Minibinder variants against Cohnella CheW

A proline in a surface loop, between an isoleucine and a glycine, is the landmark of this site on the chemotaxis protein CheW from Cohnella. A 75-residue minibinder lays its second and third helices across that loop and the neighboring strands. All structures and binding effects here are computed, and none has been tested by experiment.

Target sequence: MSATTDQYVKLEVAGQRYAIRIEEIGEIIKPQHVTAIPGSKPHILGVTNVRGNMVPIVSLRYQMGIEETEMTSMARIIVVDHRGEQVGVKVDGVSQVVQLTSVQPAEGAQAMRDGFNCEGIGHTEEGLLGILSLSRILEGQAWLES

Starting binder sequence: NNYDLDDEEDPAKLIKIILELVRDFAKEVGDPALYDWFKFLVDEMKKNGLDYKQILKNAIRVFKFVRRDFESRLQ

A model of the two together, with the target as the first chain:
């Protein structure tokens, strides 16, 4: 049985730490210029060139109801393949791969504190991490799909 | 290498058609800046050394994305 299917990547949004399954990630790139699309919805930051492909970039902060910030050197763009299309998700930071000791459903006010549904709560030696699904967050943006 | 240039003109013609479709769409949705932006994006891809096939692929991808974004407002 493979242990690698349960690995997660830690990410940061607005001072809070979260985890996503490593299988969701196509690649992680450093901050680069994002060319804003005139008239687009607020959560769409624009497009950027990822090795010759123009990839739309969306704000995870905005999806979580948090004010967007200027792209710092600590920010990262997580490129995912969502139903055959590349999409970049801007986050405030990405740190390390971790294995979670247990995963429990997000419950009660804790799950709703940020106006955002975590998929679950993961336990690590360093504390609790909200588990996100980028595919589900992007699925709420059905217009991103082909 | 004139032969390769002749082989690339079909993508160039299709890029022009895409730009005309973007122009019509920009008018329909009331966003005149969108057409100028799309022309700028195509020019930037040329300056960055993308060939016409790559530019065409990207133009279609970006226009599809833009159409879906704007069309969600019409409902």
């Amino acid at each position: 049985m493979s242990a690698t299917t349960d690995q997660y990547v830690k990410l940061e949004v607005a001072g809070q730490r979260y985890a996503i399954r490593i299988e969701e990630i196509g690649e992680i790139i450093k901050p680069q210029h994002v060319t804003a699309i005139p008239g687009s919805k607020p959560h769409i930051l624009g497009v950027t060139n990822v090795r010759g492909n123009m990839v739309p970039i969306v704000s995870l902060r905005y999806q979580m109801g948090i004010e967007e910030t200027e792209m710092t050197s600590m920010a990262r763009i997580i490129v995912v393949d969502h139903r055959g299309e590349q999409v970049g998700v801007k986050v405030d930071g990405v740190s390390q791969v971790v294995q979670l000791t247990s995963v429990q459903p997000a419950e009660g006010a804790q799950a709703m504190r940020d106006g955002f549904n975590c998929e679950g709560i993961g336990h690590t030696e360093e504390g609790l991490l909200g588990i996100l699904s980028l595919s589900r967050i992007l699925e709420g943006q059905a217009w991103l799909e082909s | 290498n004139n032969y390769d240039l002749d082989d690339e003109e079909d993508p160039a013609k299709l890029i022009k058609i895409i730009l005309e479709l973007v122009r019509d769409f920009a008018k329909e949705v009331g966003d005149p800046a969108l057409y100028d932006w799309f022309k700028f994006l195509v020019d930037e891809m040329k300056k960055n050394g993308l060939d016409y096939k790559q530019i065409l692929k990207n133009a279609i991808r970006v226009f599809k994305f833009v159409r879906r974004d704007f069309e969600s407002r019409l409902q």

Substitutions are always in the binder. Each mutant is made from, and compared with, the running best, which is initially the starting design.

1. A33E+F65H changes A33 in helix 2, which rests on target P38, and F65 in helix 3, which sits among target I37, I44, P56 and W143. Predicted binding strength is far lower than for the running best. The mutant has no reliable placement on CheW. Both substitutions bring polar groups to nonpolar contacts, and either could be responsible.

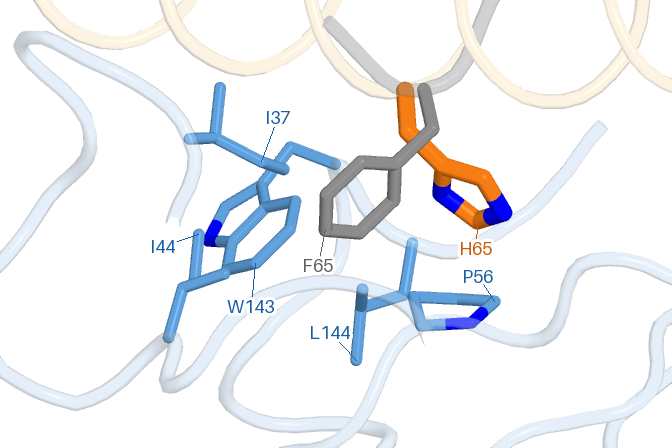
F65H laid onto the earlier design's pose, with the old side chain gray, the new one orange, and target I37, I44, P56 and W143 blue. Only one of the repeated predictions is pictured each time, with dashes for its possible hydrogen bonds; the discussion ignores those that don't recur across predictions.

2. L34F+F65M enlarges L34 in helix 2, which grazes target I37 and P38, and replaces the F65 ring lying against target I37, I44, P56 and W143. Set against the running best, this mutant is predicted to be a much weaker binder. Its bound position is uncertain. Flexible methionine may fill the ring's space poorly, or F34 may crowd the target loop.

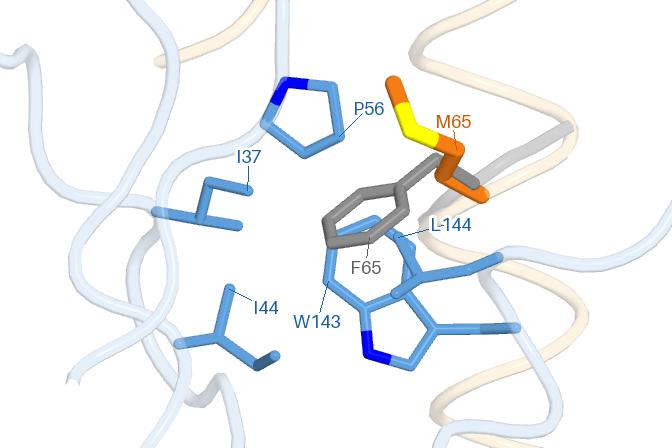
F65M with target I37, I44, P56 and W143.

3. D31H+S72Y alters loop residue D31, at the fringe of target P38 and G39, and S72 in helix 3, which hydrogen-bonds to target K41. In the model, the pair seems inconsequential for binding, and it is not kept. H31 only brushes G39, Y72 leans on K41 in place of the hydrogen bond, and binder L34 gains contact with P38. These changes may be minor or may cancel.

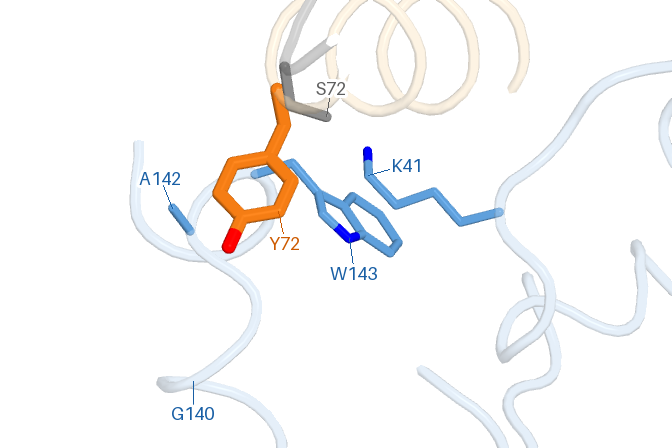
S72Y with target K41, A142 and W143.

4. N58Y replaces a helix 3 asparagine that hydrogen-bonds to the backbone of target G52 and M54 and lies against N53 and M54. The binder with N58Y is predicted to underperform the running best by a wide margin. No dependable bound arrangement emerges. A bulky ring probably cannot reproduce the small amide's close fit to the backbone.

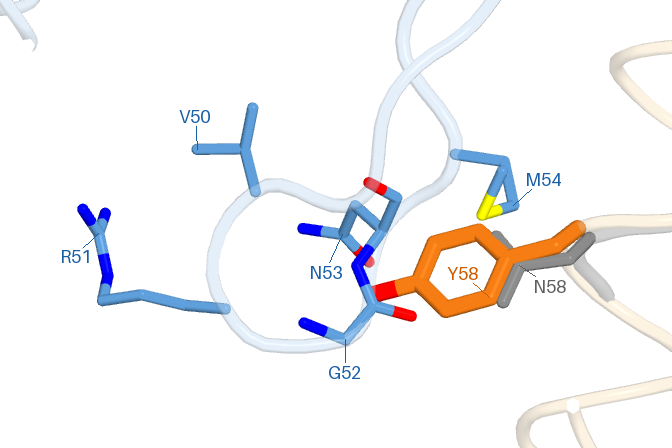
N58Y laid onto the earlier design's pose, with target G52, N53 and M54.

5. N58S+R68E shortens N58, the partner of the target's G52 and M54 backbone, and reverses the charge of R68 in helix 3, which touches target W143 and bonds to the backbone of A142 and E145. With both in place, the binder is expected to bind far worse. The model cannot place it with confidence. Serine may be too short to bridge the backbone groups, and glutamate may be repelled by nearby target acids, but the effects cannot be separated.

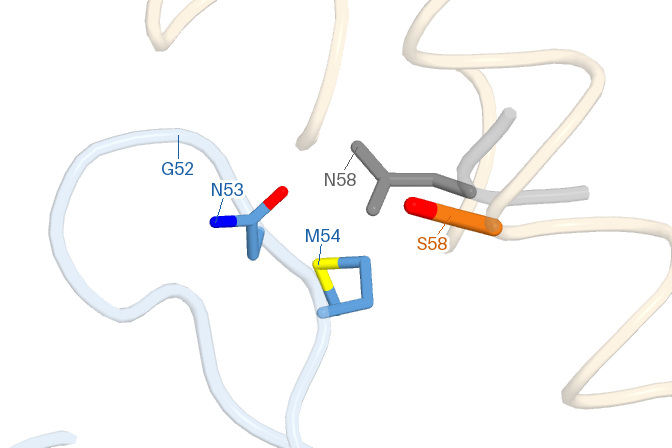
N58S with target G52, N53 and M54.

6. D31Q lengthens and neutralizes the loop residue that skims target P38 and G39. According to the structural model, D31Q greatly increases binding, and this mutant becomes the running best. Q31 now rests against P38, and binder R68 gains a salt bridge to target E85. The extra methylene plausibly supplies the reach needed to meet the proline ring.

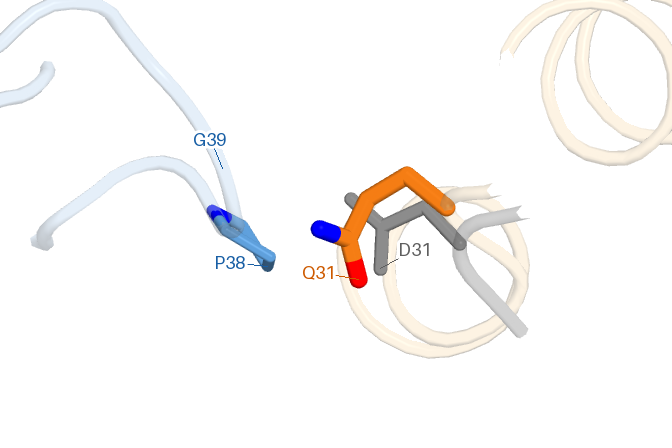
D31Q with target P38 and G39.

7. N58V puts a branched, nonpolar side chain where asparagine bonds to the backbone of target G52 and M54. Computed binding strength is much lower than for the running best, and the complex is poorly defined. Valine is close to asparagine in size, which suggests that the amide's hydrogen bonds matter as well as its compactness.

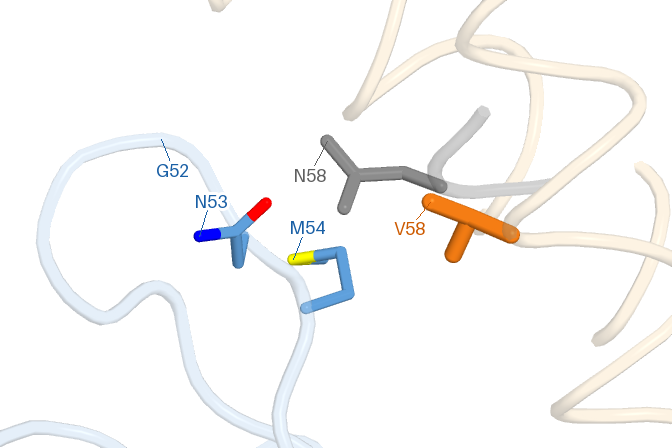
N58V with target G52, N53 and M54.

8. L41F enlarges a helix 2 leucine that lies against target V47 and M54. Set against the running best, the mutant is a far weaker binder in the prediction. It finds no convincing position on the target. Both side chains are hydrophobic, so the likely problem is fitting a rigid ring into a space suited to leucine.

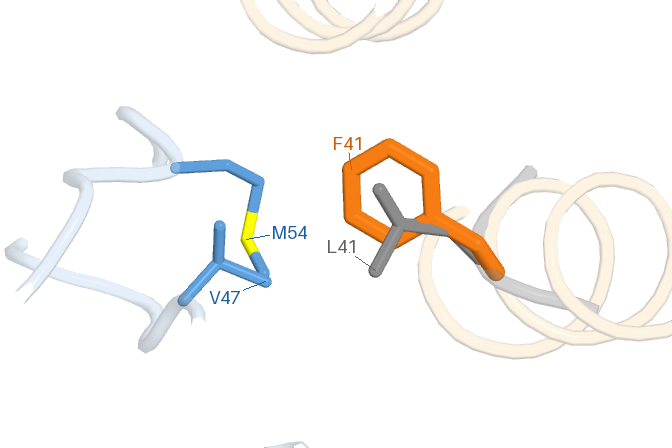
L41F with target V47 and M54.

9. W37I+N58D removes the helix 2 tryptophan that covers target T35, I37, P38 and V47 and bonds to the A36 backbone. It also turns the amide facing target G52 and M54 into an acid. In the model, the pair seems strongly unfavorable to binding, with no trustworthy placement. Isoleucine lacks the broad indole surface, and aspartate cannot donate a side-chain hydrogen bond to a backbone carbonyl. Either loss might suffice.

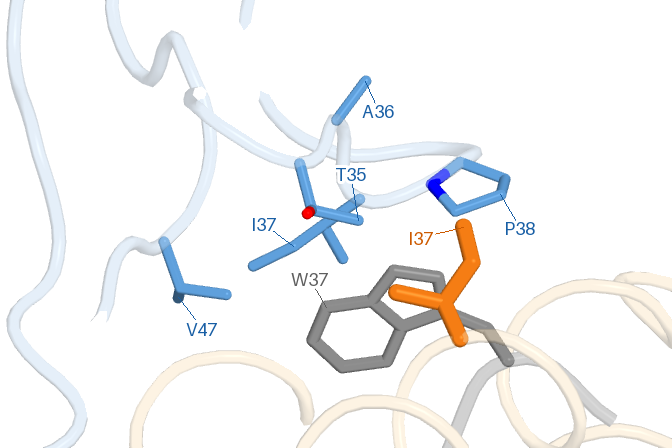
W37I with target T35, A36, I37, P38 and V47.

10. R61E reverses the charge of a helix 3 arginine that hydrogen-bonds to target N53. The binder with R61E is predicted to fall far short of the running best. E61 makes no lasting contact with the target. An acid is probably ill suited to this position, in the neighborhood of target E85.

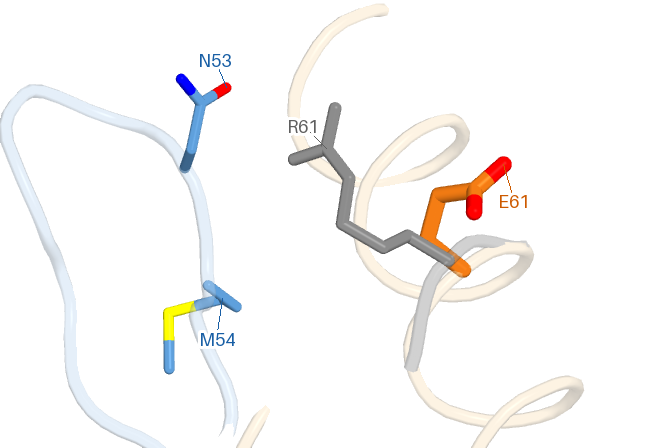
R61E with target N53 and M54.

11. R61K exchanges the same arginine, the partner of target N53, for another positive residue. With lysine in place, the binder is expected to bind about the same, and the running best keeps arginine. K61 makes only glancing contact with target N53 and M54. The charge therefore seems to count for more than the particular hydrogen bond.

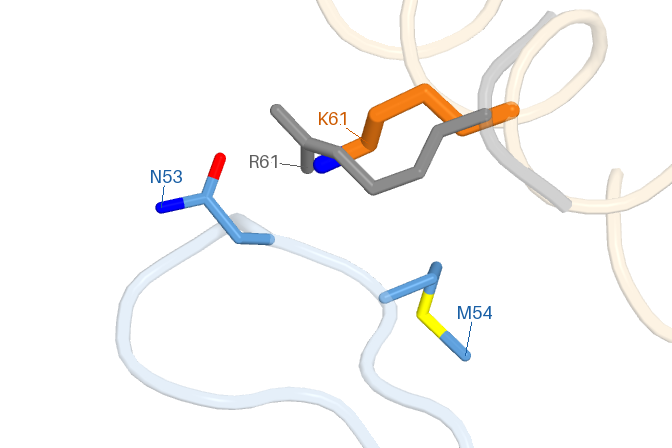
R61K with target N53 and M54.

12. L50M+R68K changes loop residue L50, which touches target G52, and R68, now salt-bridged to target E85. According to the structural model, the pair increases binding, and both substitutions are carried forward. M50 keeps the G52 contact, while K68 gives up the salt bridge and just grazes target K41. These contacts do not explain the gain, and neither substitution can be credited alone.

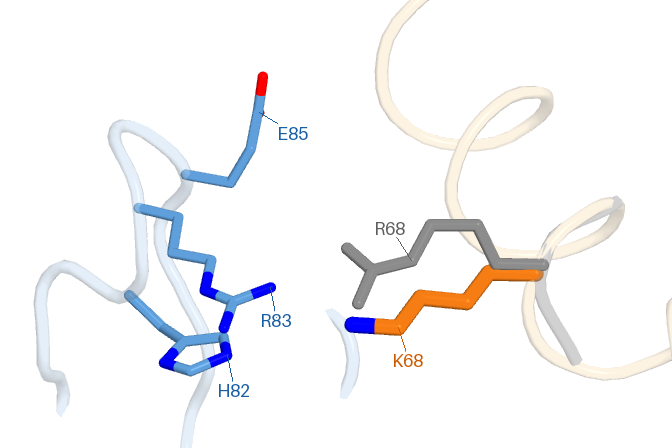
R68K with target H82, R83 and E85.

13. N58L+F65L places leucine at two helix 3 positions, where N58 bonds to the backbone of target G52 and M54 and F65 nestles among target I37, I44 and P56. Predicted binding strength is far below that of the running best. The model gives no settled complex. Leucine offers neither the amide's hydrogen bonds nor the ring's flat surface, and both losses may contribute.

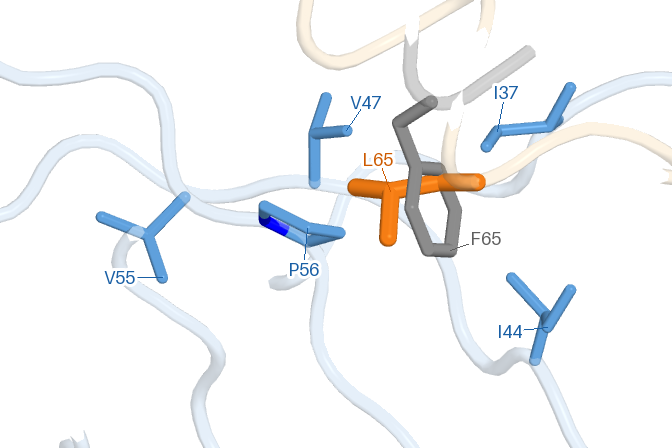
F65L laid onto the earlier design's pose, with target I37, I44 and P56.

14. W37F+F70I shrinks two aromatics. Binder W37 spans target T35, I37, P38 and V47 and bonds to the A36 backbone, while F70 in helix 3 lies over target G39 and S40. Set against the running best, the mutant is modeled as a weaker binder. F37 covers much the same patch without the hydrogen bond, and I70 hardly reaches P38 and G39. Binder Q31 and L41 lose their respective contacts with target P38 and M54, although binder L34 gains one with P38 and binder D69 with K41. The missing bond and thinner coverage of the loop could each play a part.

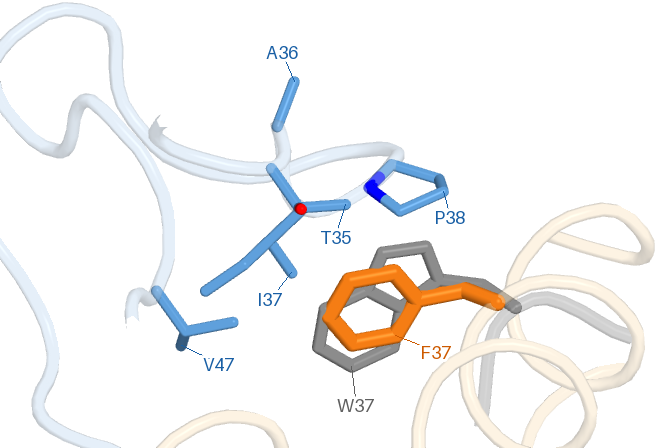
W37F with target T35, A36, I37, P38 and V47.

15. F65R substitutes arginine for the ring seated against target I37, I44 and P56. Placed in the running best, it seems highly unfavorable to predicted binding. No clear binding mode remains. This hydrophobic patch probably needs a well-fitting nonpolar partner and offers little compensation for burying a charge.

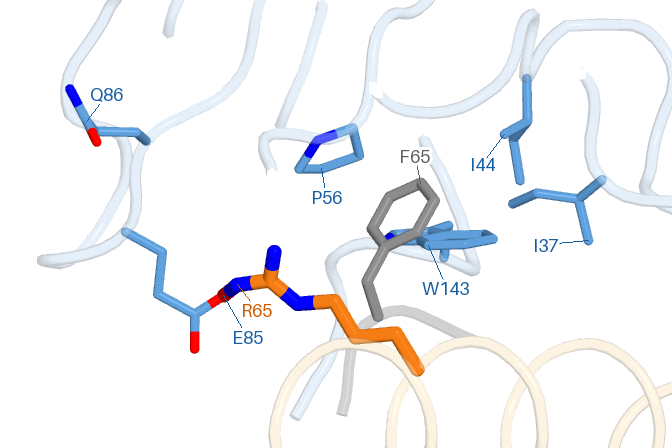
F65R with target I37, I44, P56 and E85.

16. Q31E converts the loop amide resting on target P38 into an acid of the same length. The binder with Q31E is predicted to outbind the running best and takes its place. E31 contacts both P38 and G39, and binder F70 gains contact with target I37. A closer fit around the target loop may account for this. Since the original aspartate is also acidic, reach appears to be what sets glutamine and glutamate apart from it.

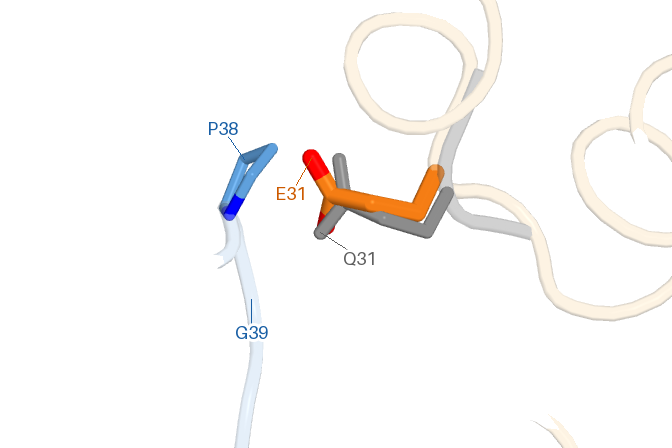
Q31E with target P38 and G39.

17. R61E is now made in a background where R61 forms a salt bridge with target E85. With glutamate in place, the binder is expected to bind worse than the running best. E61 sits close to E85, so an attraction likely becomes a repulsion.

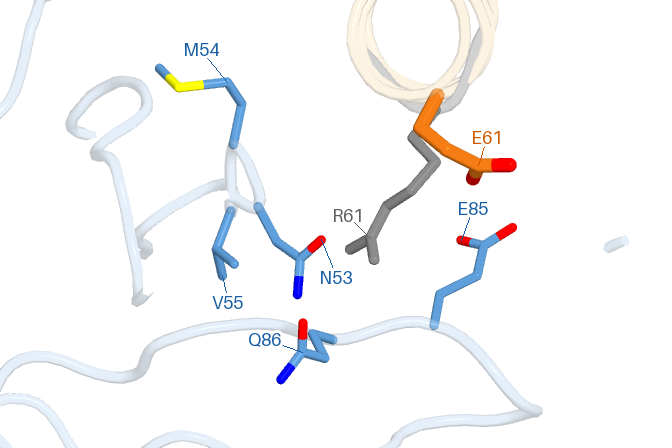
R61E with target N53, M54 and E85.

18. R61L+F65A removes the arginine paired with target E85 and the ring that meets target I37, I44 and P56. According to the structural model, the pair sharply decreases binding. L61 only skims target M54, A65 touches P56 and W143 but neither isoleucine, and binder F40 loses contact with target T35. The lost salt bridge and the underfilled hydrophobic patch may share the cost.

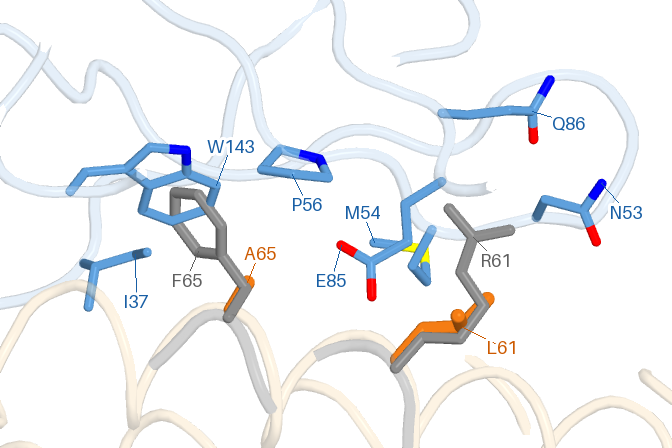
R61L+F65A with target I37, M54, P56, E85 and W143.

The best design overall is mutant 16, which differs from the start by D31E+L50M+R68K. It is predicted to bind far better than the starting design, and its interface is modeled with confidence.

Final binder sequence: NNYDLDDEEDPAKLIKIILELVRDFAKEVGEPALYDWFKFLVDEMKKNGMDYKQILKNAIRVFKFVRKDFESRLQ

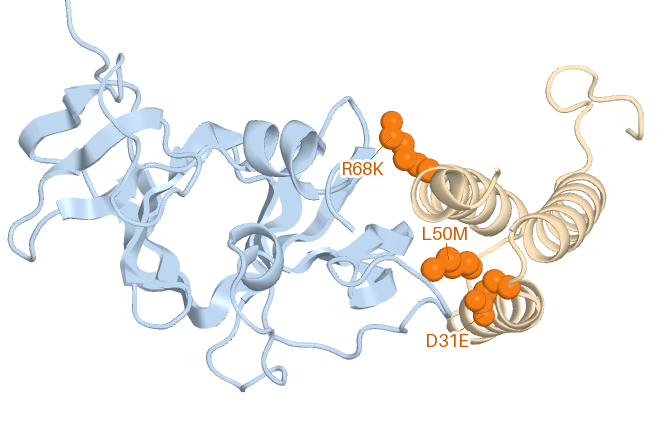
The whole final complex, with the target pale blue, the binder pale orange, and the side chains that differ from the start as orange spheres.

The predictions favor a binder that combines closely fitted hydrophobic side chains with hydrogen bonds to CheW's exposed backbone. Binder position 58 calls for asparagine, facing target G52 and M54, and position 65 for phenylalanine, against target I37, I44 and P56. Every mutant that changes either fares far worse, though only N58Y, N58V and F65R isolate the effect. Leucine suits position 41, beside target V47 and M54. Tryptophan appears preferred at 37 and phenylalanine possibly at 70, on the evidence of paired substitutions only.

Around that core, the predictions favor glutamate, followed by glutamine, at binder position 31 to reach target P38, and arginine or lysine at 61, near target N53 and E85. Binder M50 and K68 are supported only as a pair. The changes to avoid are an acid at 61, a bulky ring at 41, loss of the amide at 58, and a charged or smaller side chain at 65.